# Shaping an antibody interface against a bacterial cupin domain protein

The starting design is an antibody Fv modelled against strands and adjoining loops of a bacterial cupin domain protein.

Target: MSHSGEGARRFSAKEVEGWQNLGDHGIRIGPVITKEEGGPLSAYYARFDRGEVATLPAPYEEVWVVVSGAMTLRTPDRIVTAGPGDLLHVPEHSPGELRAEEDTELACVSVPAH

Starting design: VH: QVQLQESGPGLVKPSETLSLTCTVSGFSVTSGWLHWVRQAPGKGLEWLGVIWLKTGTVYNTPFTSRLTISVDTSKNQFSLKLSSVTAADTAVYYCAREDSDFNVHWGQGTLVTVSS VL: EIVLTQSPDFQSVTPKEKVTITCRASQSVEDYLHWYQQKPDQSPKLLIKHASESVSGIPSRFSGSGSGTDFTLTINSLEAEDAATYYCQQIIQAPLTFGQGTKLEIK

Co-folded model of the target and the binder:
Amino acid sequence: MSHSGEGARRFSAKEVEGWQNLGDHGIRIGPVITKEEGGPLSAYYARFDRGEVATLPAPYEEVWVVVSGAMTLRTPDRIVTAGPGDLLHVPEHSPGELRAEEDTELACVSVPAH
Amino acid sequence: QVQLQESGPGLVKPSETLSLTCTVSGFSVTSGWLHWVRQAPGKGLEWLGVIWLKTGTVYNTPFTSRLTISVDTSKNQFSLKLSSVTAADTAVYYCAREDSDFNVHWGQGTLVTVSS
Amino acid sequence: EIVLTQSPDFQSVTPKEKVTITCRASQSVEDYLHWYQQKPDQSPKLLIKHASESVSGIPSRFSGSGSGTDFTLTINSLEAEDAATYYCQQIIQAPLTFGQGTKLEIK
């Protein structure tokens, strides 16, 4: 009987085959690690067409890495902008809006898995 | 065709609670950034606070102990309560709504006078 | 708190002239700055949003420029109806703050 964990894996947004539309096709999600694997986190790519908005809060805490484009996170107390290479930290149950200022790709990690 | 209209008593006695309601049409109070702003006679504009999605509130620091902003979705209204008022709270009170594209619409304003 | 300082406080201007009003922030607001016009006994009216973006229904003679800490509202070819008080507002972080206002009068 083996108890070894899985080895390291590499994911790439260009290799995602199962893009999922959110709403009217302006936001697409490419999951690569989901709760079905039984681990503590989820990982996915997201693509926002310019001007698309996602509403918070979410029932999980997230870190979003901007791969390309620009995102604005607006909360009741501040507006935070992020460009390529930046990290956005979004605490669980945080009210706000995410808006793509241009066509944007994100790499995302969230806890707990979903 | 977003429209906002303030309503409430124009005269409030010192130490009592100022209570105003903003009625919104053309949009739901569960959408957009809903603000209260005031302007004392002859003075500039002072931001009081914001509410988003019924529970996302932030108040300007001097008002954190006295101010409550709330939403009534069934009436499509949001409200301001400011407790323990003094003459310094005499002002025109405005409600305003900002959307995700930075468009901002204001009510007409209502004067509230704090006097014995 | 982010302080916005407008200049000038007051200006008497002739119709058809170009008018500039400045707003300086005590720290960067990026491009999260609005301009408002307020006429006597009226609510503020949004003129320019997001530093330089046009607003539907606003005459094209109004334009905004700048980013970071230094912003300018420009009125090309002033008209008599432009007599009003003008405010800048930063929206990057609470407390949201306004400049002290610039009053324009027509000669």

All structures and effects on binding here are computational predictions, not measurements. Numbering is sequential along each chain, and residues without a heavy-chain or light-chain label belong to the target.

Heavy-chain Trp33 lies against Arg74, Thr75, Pro76 and Glu97, while heavy-chain Trp52 covers Thr55 and Pro95 through Glu97. Heavy-chain Glu98 and Asp101 form salt bridges with the target's Arg74 and Arg99, respectively. Light-chain CDR3 makes backbone hydrogen bonds with Asp77 and Ile79.

Each mutant is made from, and compared with, the working design: the best so far.

## Light-chain glutamine 93 to glutamate

Problem: Judge this mutant: does predicted binding drop?

Solution: No, it holds steady, and the working design stays. Glutamine rests against Arg78, whereas glutamate only grazes Asp77 and Arg78. The added charge forms no salt bridge, perhaps because Asp77 offsets the arginine's attraction.

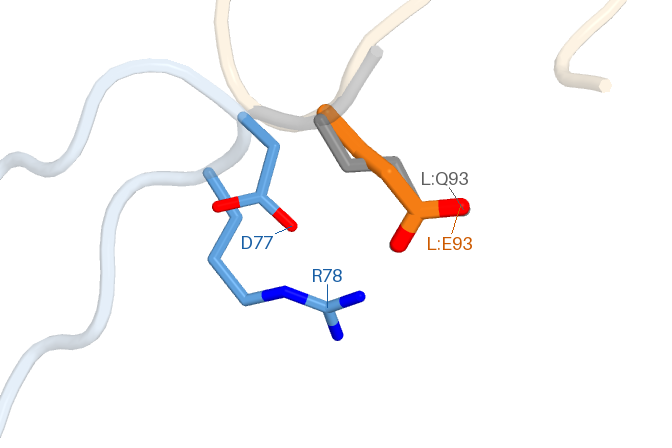
Light-chain glutamine 93 (gray) to glutamate (orange), with target Asp77 and Arg78 (blue). Only one of the repeated predictions is pictured each time, with dashes for its possible hydrogen bonds; the description keeps to bonds found in a majority of the models.

## Heavy-chain glutamate 98 to tyrosine

Problem: Choose a label for this replacement: beneficial, detrimental or neutral.

Solution: Detrimental, by prediction. The salt bridge to Arg74 disappears, and the uncharged ring hardly engages that residue. Neighbouring binder residues gain contacts with Arg74, apparently without compensating.

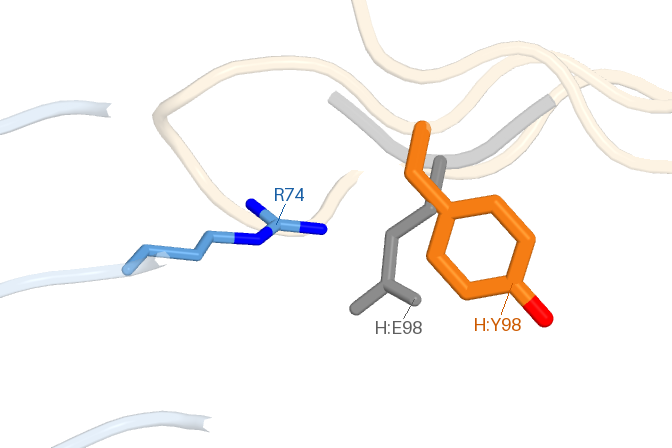
Heavy-chain glutamate 98 to tyrosine, with target Arg74.

## Heavy-chain tryptophan 33 to proline

Problem: Which is predicted to bind more tightly, this mutant or the working design?

Solution: The working design. Tryptophan spans Arg74 through Pro76 and Glu97, while proline makes no lasting contact, probably because its small ring cannot reach.

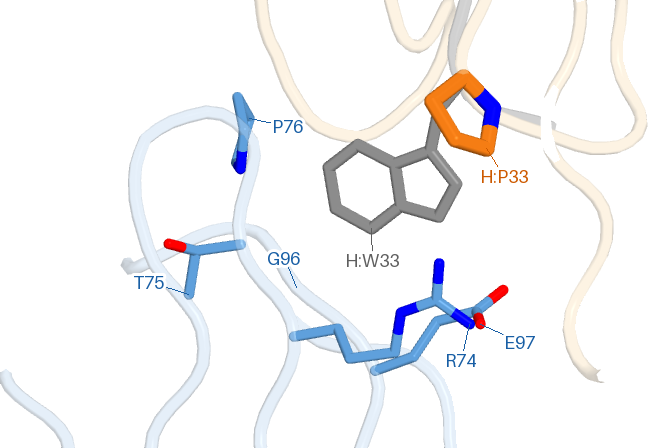
Heavy-chain tryptophan 33 to proline, with target Arg74, Thr75, Pro76 and Glu97.

## Heavy-chain phenylalanine 102 to leucine

Problem: True or false: this replacement weakens predicted binding.

Solution: False; it is about level, and phenylalanine stays. The ring only skims Arg74, Ile79 and Arg99, and leucine skims Arg74, so there seems little to lose.

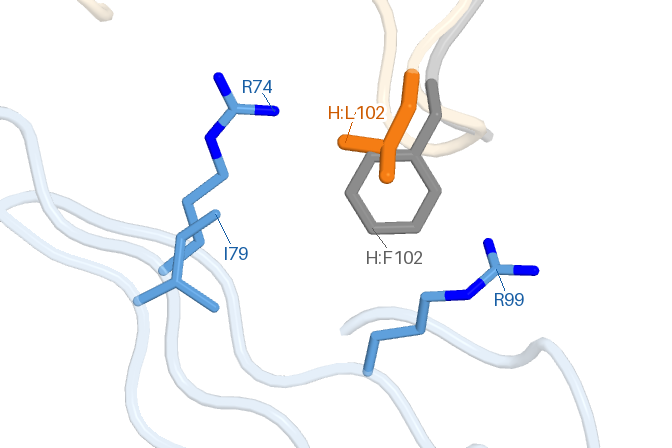
Heavy-chain phenylalanine 102 to leucine, with target Arg74, Ile79 and Arg99.

## Heavy-chain glutamate 98 to aspartate, light-chain isoleucine 91 to valine

Problem: Could this pair boost predicted affinity?

Solution: Yes, it likely does, and the mutant becomes the working design. The shorter acid keeps the Arg74 salt bridge. Valine largely withdraws from Ile79, while heavy-chain Phe102 settles against Arg74 and Ile79. Shorter side chains may make room for that ring, but neither replacement can be credited alone.

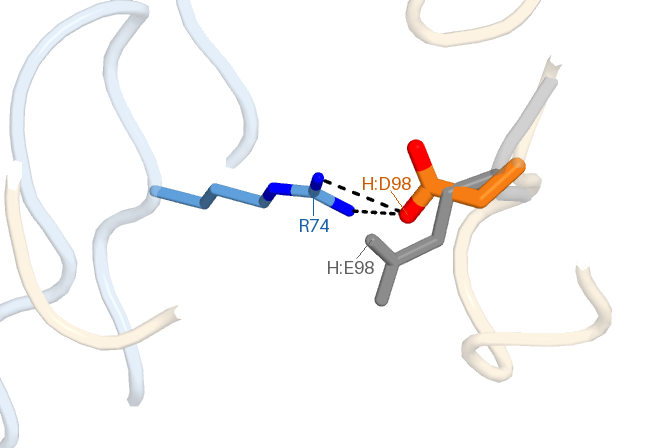
Heavy-chain glutamate 98 to aspartate, with target Arg74.

## Heavy-chain valine 58 to serine

Problem: Rate this replacement: helps, hurts or neutral?

Solution: It helps predicted binding and is carried forward. Serine keeps valine's contacts with Pro76 and Asp77 and adds a hydrogen bond to Asp77. A hydroxyl plausibly suits that acidic neighbour better than a methyl group does. Heavy-chain Trp52 also gains a hydrogen bond to the Leu56 backbone.

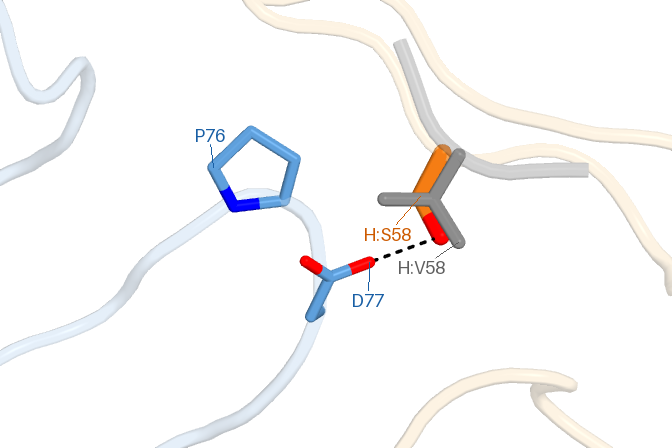
Heavy-chain valine 58 to serine, with target Pro76 and Asp77.

## Heavy-chain aspartate 98 to tyrosine

Problem: Judge this mutant: does predicted binding drop?

Solution: Yes, sharply, so aspartate stays. Tyrosine again trades the Arg74 salt bridge for a glancing contact. Both acids outperform it, suggesting that negative charge matters here.

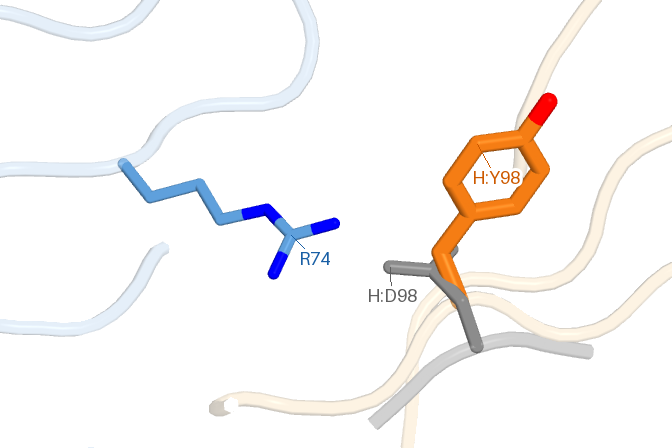
Heavy-chain aspartate 98 to tyrosine, with target Arg74.

## Heavy-chain tryptophan 52 to phenylalanine

Problem: Is this replacement beneficial, detrimental or neutral?

Solution: Beneficial, as computed, and it joins the working design. Phenylalanine gives up tryptophan's hydrogen bonds to the Leu56 and Gly96 backbones, but still covers Pro95 through Glu97 and restores contact with Thr55. The smaller nonpolar ring may simply fit this surface better.

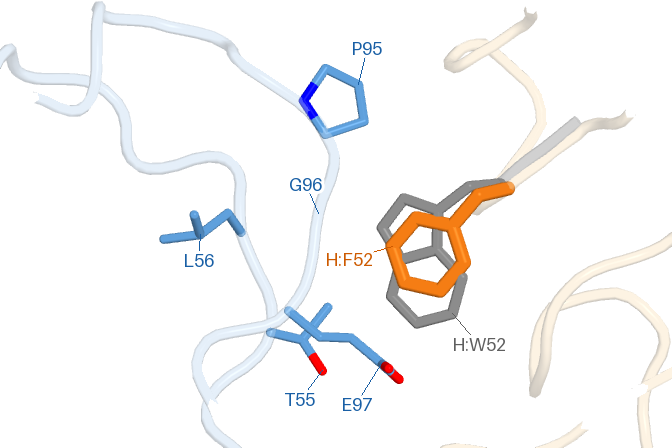
Heavy-chain tryptophan 52 to phenylalanine, with target Thr55, Leu56 and Pro95 through Glu97.

## Heavy-chain serine 31 to threonine, light-chain tyrosine 32 to phenylalanine

Problem: Which is expected to bind more tightly, this mutant or the working design?

Solution: Neither; they look equivalent, and the pair is not kept. Heavy-chain position 31 has no stable contact either way. Phenylalanine lies against Ile79 and Thr81 without tyrosine's hydrogen bond to Thr81, but light-chain Glu30 supplies one, possibly compensating.

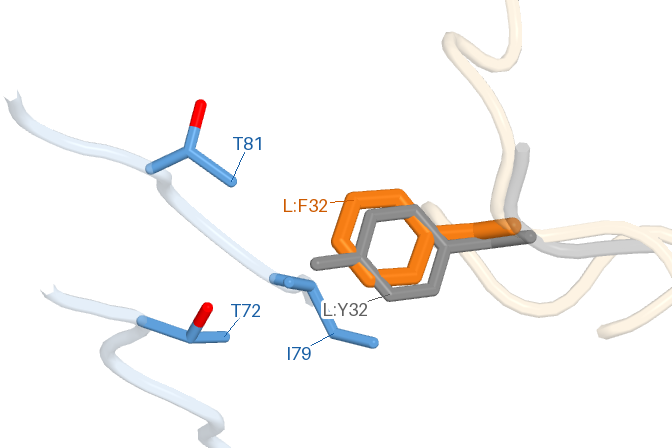
Light-chain tyrosine 32 to phenylalanine, with target Thr72, Ile79 and Thr81.

## Light-chain tyrosine 32 to phenylalanine and glutamine 93 to glutamate

Problem: True or false: this mutant is predicted to bind less well.

Solution: False; it fares about the same, leaving the working design unchanged. Light-chain Glu30 again takes over the Thr81 hydrogen bond, the ring stays against Ile79, and the new glutamate loosens contact with Arg78.

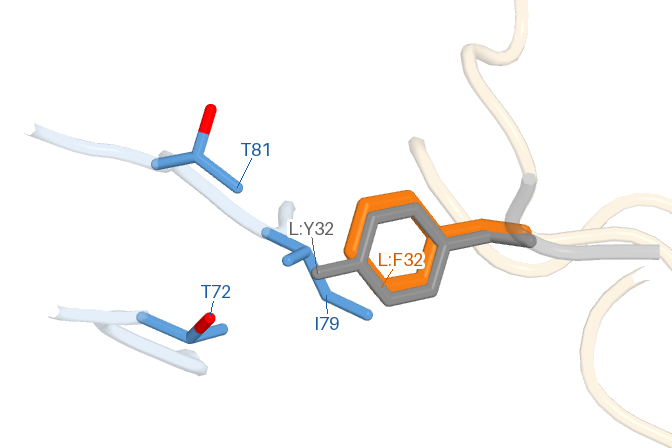
Light-chain tyrosine 32 to phenylalanine, with target Thr72, Ile79 and Thr81.

## Heavy-chain tryptophan 33 to tyrosine

Problem: Could this replacement boost predicted affinity?

Solution: No, it likely reduces it greatly. Tyrosine keeps the Arg74 contact and the hydrogen bond tryptophan now makes to Glu97, but loses Thr75, Pro76 and Gly96. Heavy-chain Phe52 also leaves Thr55. The breadth of tryptophan's double ring appears to matter.

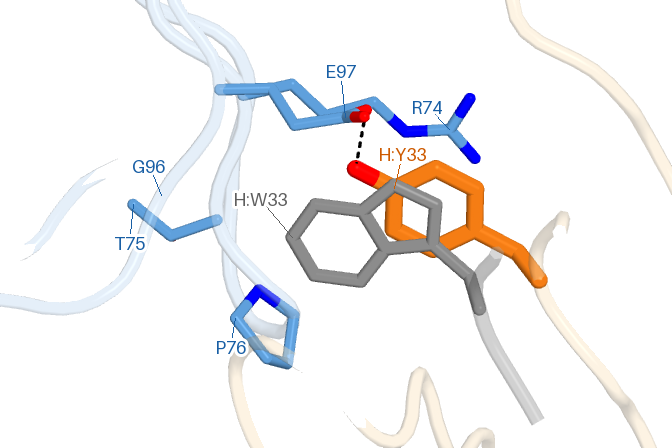
Heavy-chain tryptophan 33 to tyrosine, with target Arg74 through Pro76, Gly96 and Glu97.

## Heavy-chain phenylalanine 52 to histidine, light-chain isoleucine 92 to glutamine

Problem: Rate this pair: helps, hurts or neutral?

Solution: It hurts predicted binding badly. Where phenylalanine covers Thr55 and Pro95 through Glu97, the more polar histidine merely brushes Glu97, and surrounding contacts rearrange. Glutamine preserves the backbone hydrogen bond with Ile79. Histidine is therefore the likelier cause, though no mutant isolates it.

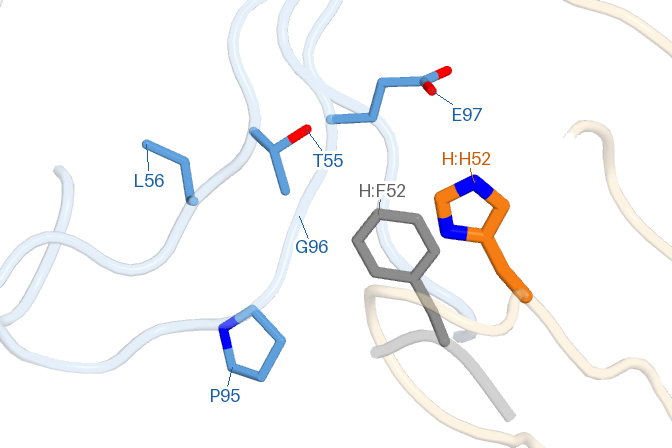
Heavy-chain phenylalanine 52 to histidine, with target Thr55 and Pro95 through Glu97.

## Heavy-chain aspartate 98 to glycine and phenylalanine 102 to methionine

Problem: Judge this mutant: does predicted binding drop?

Solution: Yes, it drops. Glycine has no side chain to pair with Arg74, and flexible methionine only grazes Arg74 and Ile79, where phenylalanine sits closely. Either loss could contribute.

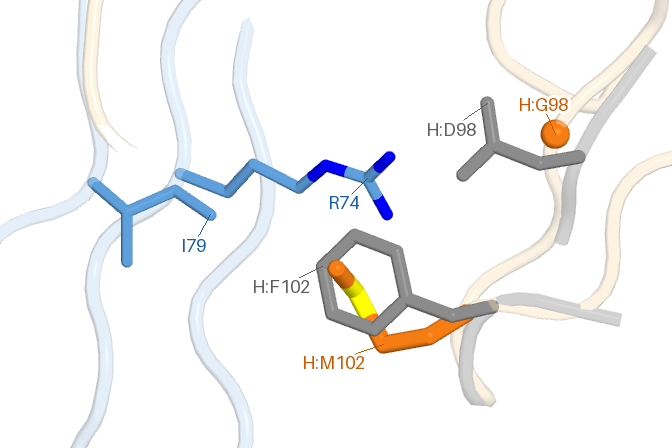
Heavy-chain aspartate 98 to glycine and phenylalanine 102 to methionine, with target Arg74 and Ile79.

## Light-chain glutamine 93 to glutamate, revisited

Problem: In the current working design, is this replacement beneficial, detrimental or neutral?

Solution: Neutral, by prediction, so glutamine stays. Close contact with Arg78 again gives way to faint contact with Asp77 and Arg78, suggesting that this side chain contributes little.

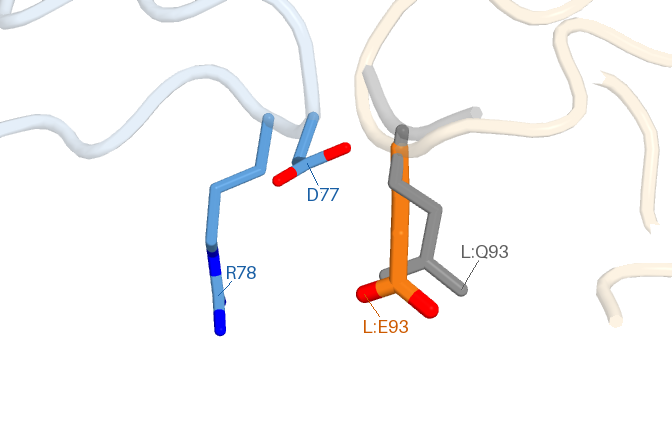
Light-chain glutamine 93 to glutamate, with target Asp77 and Arg78.

## Heavy-chain tryptophan 33 to arginine

Problem: Which is predicted to bind more tightly, this mutant or the working design?

Solution: The working design, by far. Arginine hydrogen-bonds to the Thr75 backbone but loses tryptophan's broad coverage and puts positive charge beside Arg74, which probably repels it. Heavy-chain Phe52 also shifts from Thr55 and Pro95 toward Thr75 and Pro76.

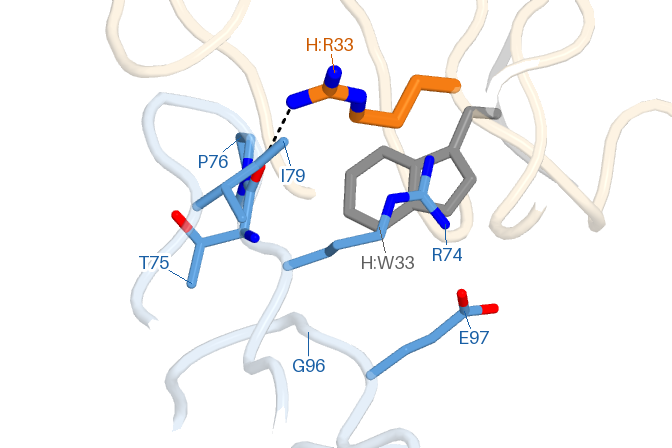
Heavy-chain tryptophan 33 to arginine, with target Arg74 through Pro76, Gly96 and Glu97.

## Heavy-chain aspartate 101 to asparagine, light-chain glutamine 93 to glutamate

Problem: True or false: this pair weakens predicted binding.

Solution: False; it holds about level, and neither replacement is kept. The Arg99 salt bridge becomes a hydrogen bond, while glutamate again eases away from Arg78.

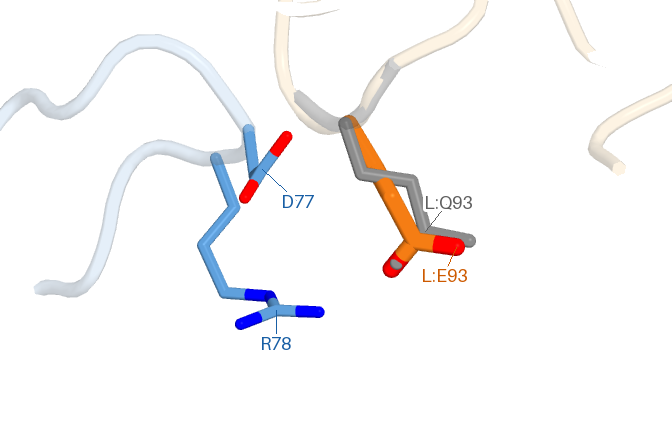
Light-chain glutamine 93 to glutamate, with target Asp77 and Arg78.

## Heavy-chain aspartate 101 to asparagine

Problem: Could this replacement alone boost predicted affinity?

Solution: No, it likely stays level, and aspartate remains. The neutral amide's hydrogen bond to Arg99 seems an adequate substitute for the salt bridge.

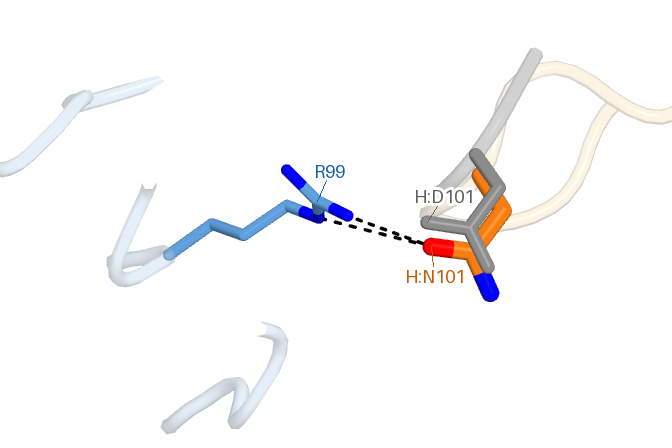
Heavy-chain aspartate 101 to asparagine, with target Arg99.

## The resulting design

The best design carries heavy-chain tryptophan 52 to phenylalanine, valine 58 to serine and glutamate 98 to aspartate, plus light-chain isoleucine 91 to valine. It is predicted to bind far better than the starting design, with a confidently modelled interface.

Final design: VH: QVQLQESGPGLVKPSETLSLTCTVSGFSVTSGWLHWVRQAPGKGLEWLGVIFLKTGTSYNTPFTSRLTISVDTSKNQFSLKLSSVTAADTAVYYCARDDSDFNVHWGQGTLVTVSS VL: EIVLTQSPDFQSVTPKEKVTITCRASQSVEDYLHWYQQKPDQSPKLLIKHASESVSGIPSRFSGSGSGTDFTLTINSLEAEDAATYYCQQVIQAPLTFGQGTKLEIK

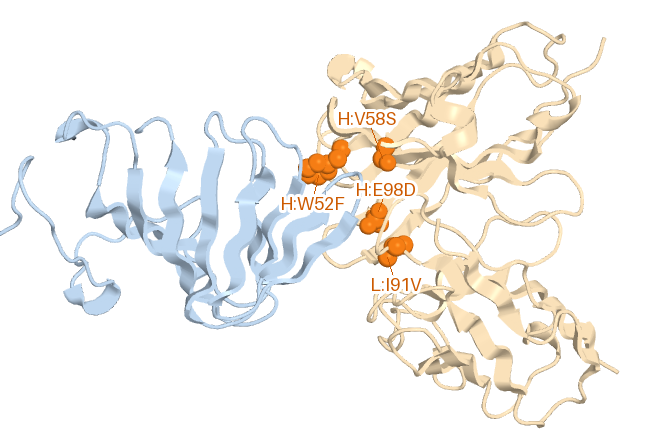
The final complex, with the target pale blue, the binder pale orange and replaced side chains as orange spheres.

## What this target wants

The predictions favor a broad tryptophan at heavy-chain 33, spanning Arg74 through Pro76, Gly96 and Glu97, and phenylalanine at heavy-chain 52 against Thr55 and Pro95 through Glu97. They also favor serine at heavy-chain 58 to hydrogen-bond with Asp77, and an acid at heavy-chain 98 facing Arg74. Aspartate there, together with light-chain Val91, does best, with heavy-chain Phe102 resting against Arg74 and Ile79.

The light-chain backbone holds Asp77 and Ile79, while light-chain positions 32 and 93 and heavy-chain positions 31 and 101 tolerate similarly shaped replacements. The predictions argue against a smaller or positive side chain at heavy-chain 33, against removing the acid at heavy-chain 98 and, less certainly, against a polar ring at heavy-chain 52.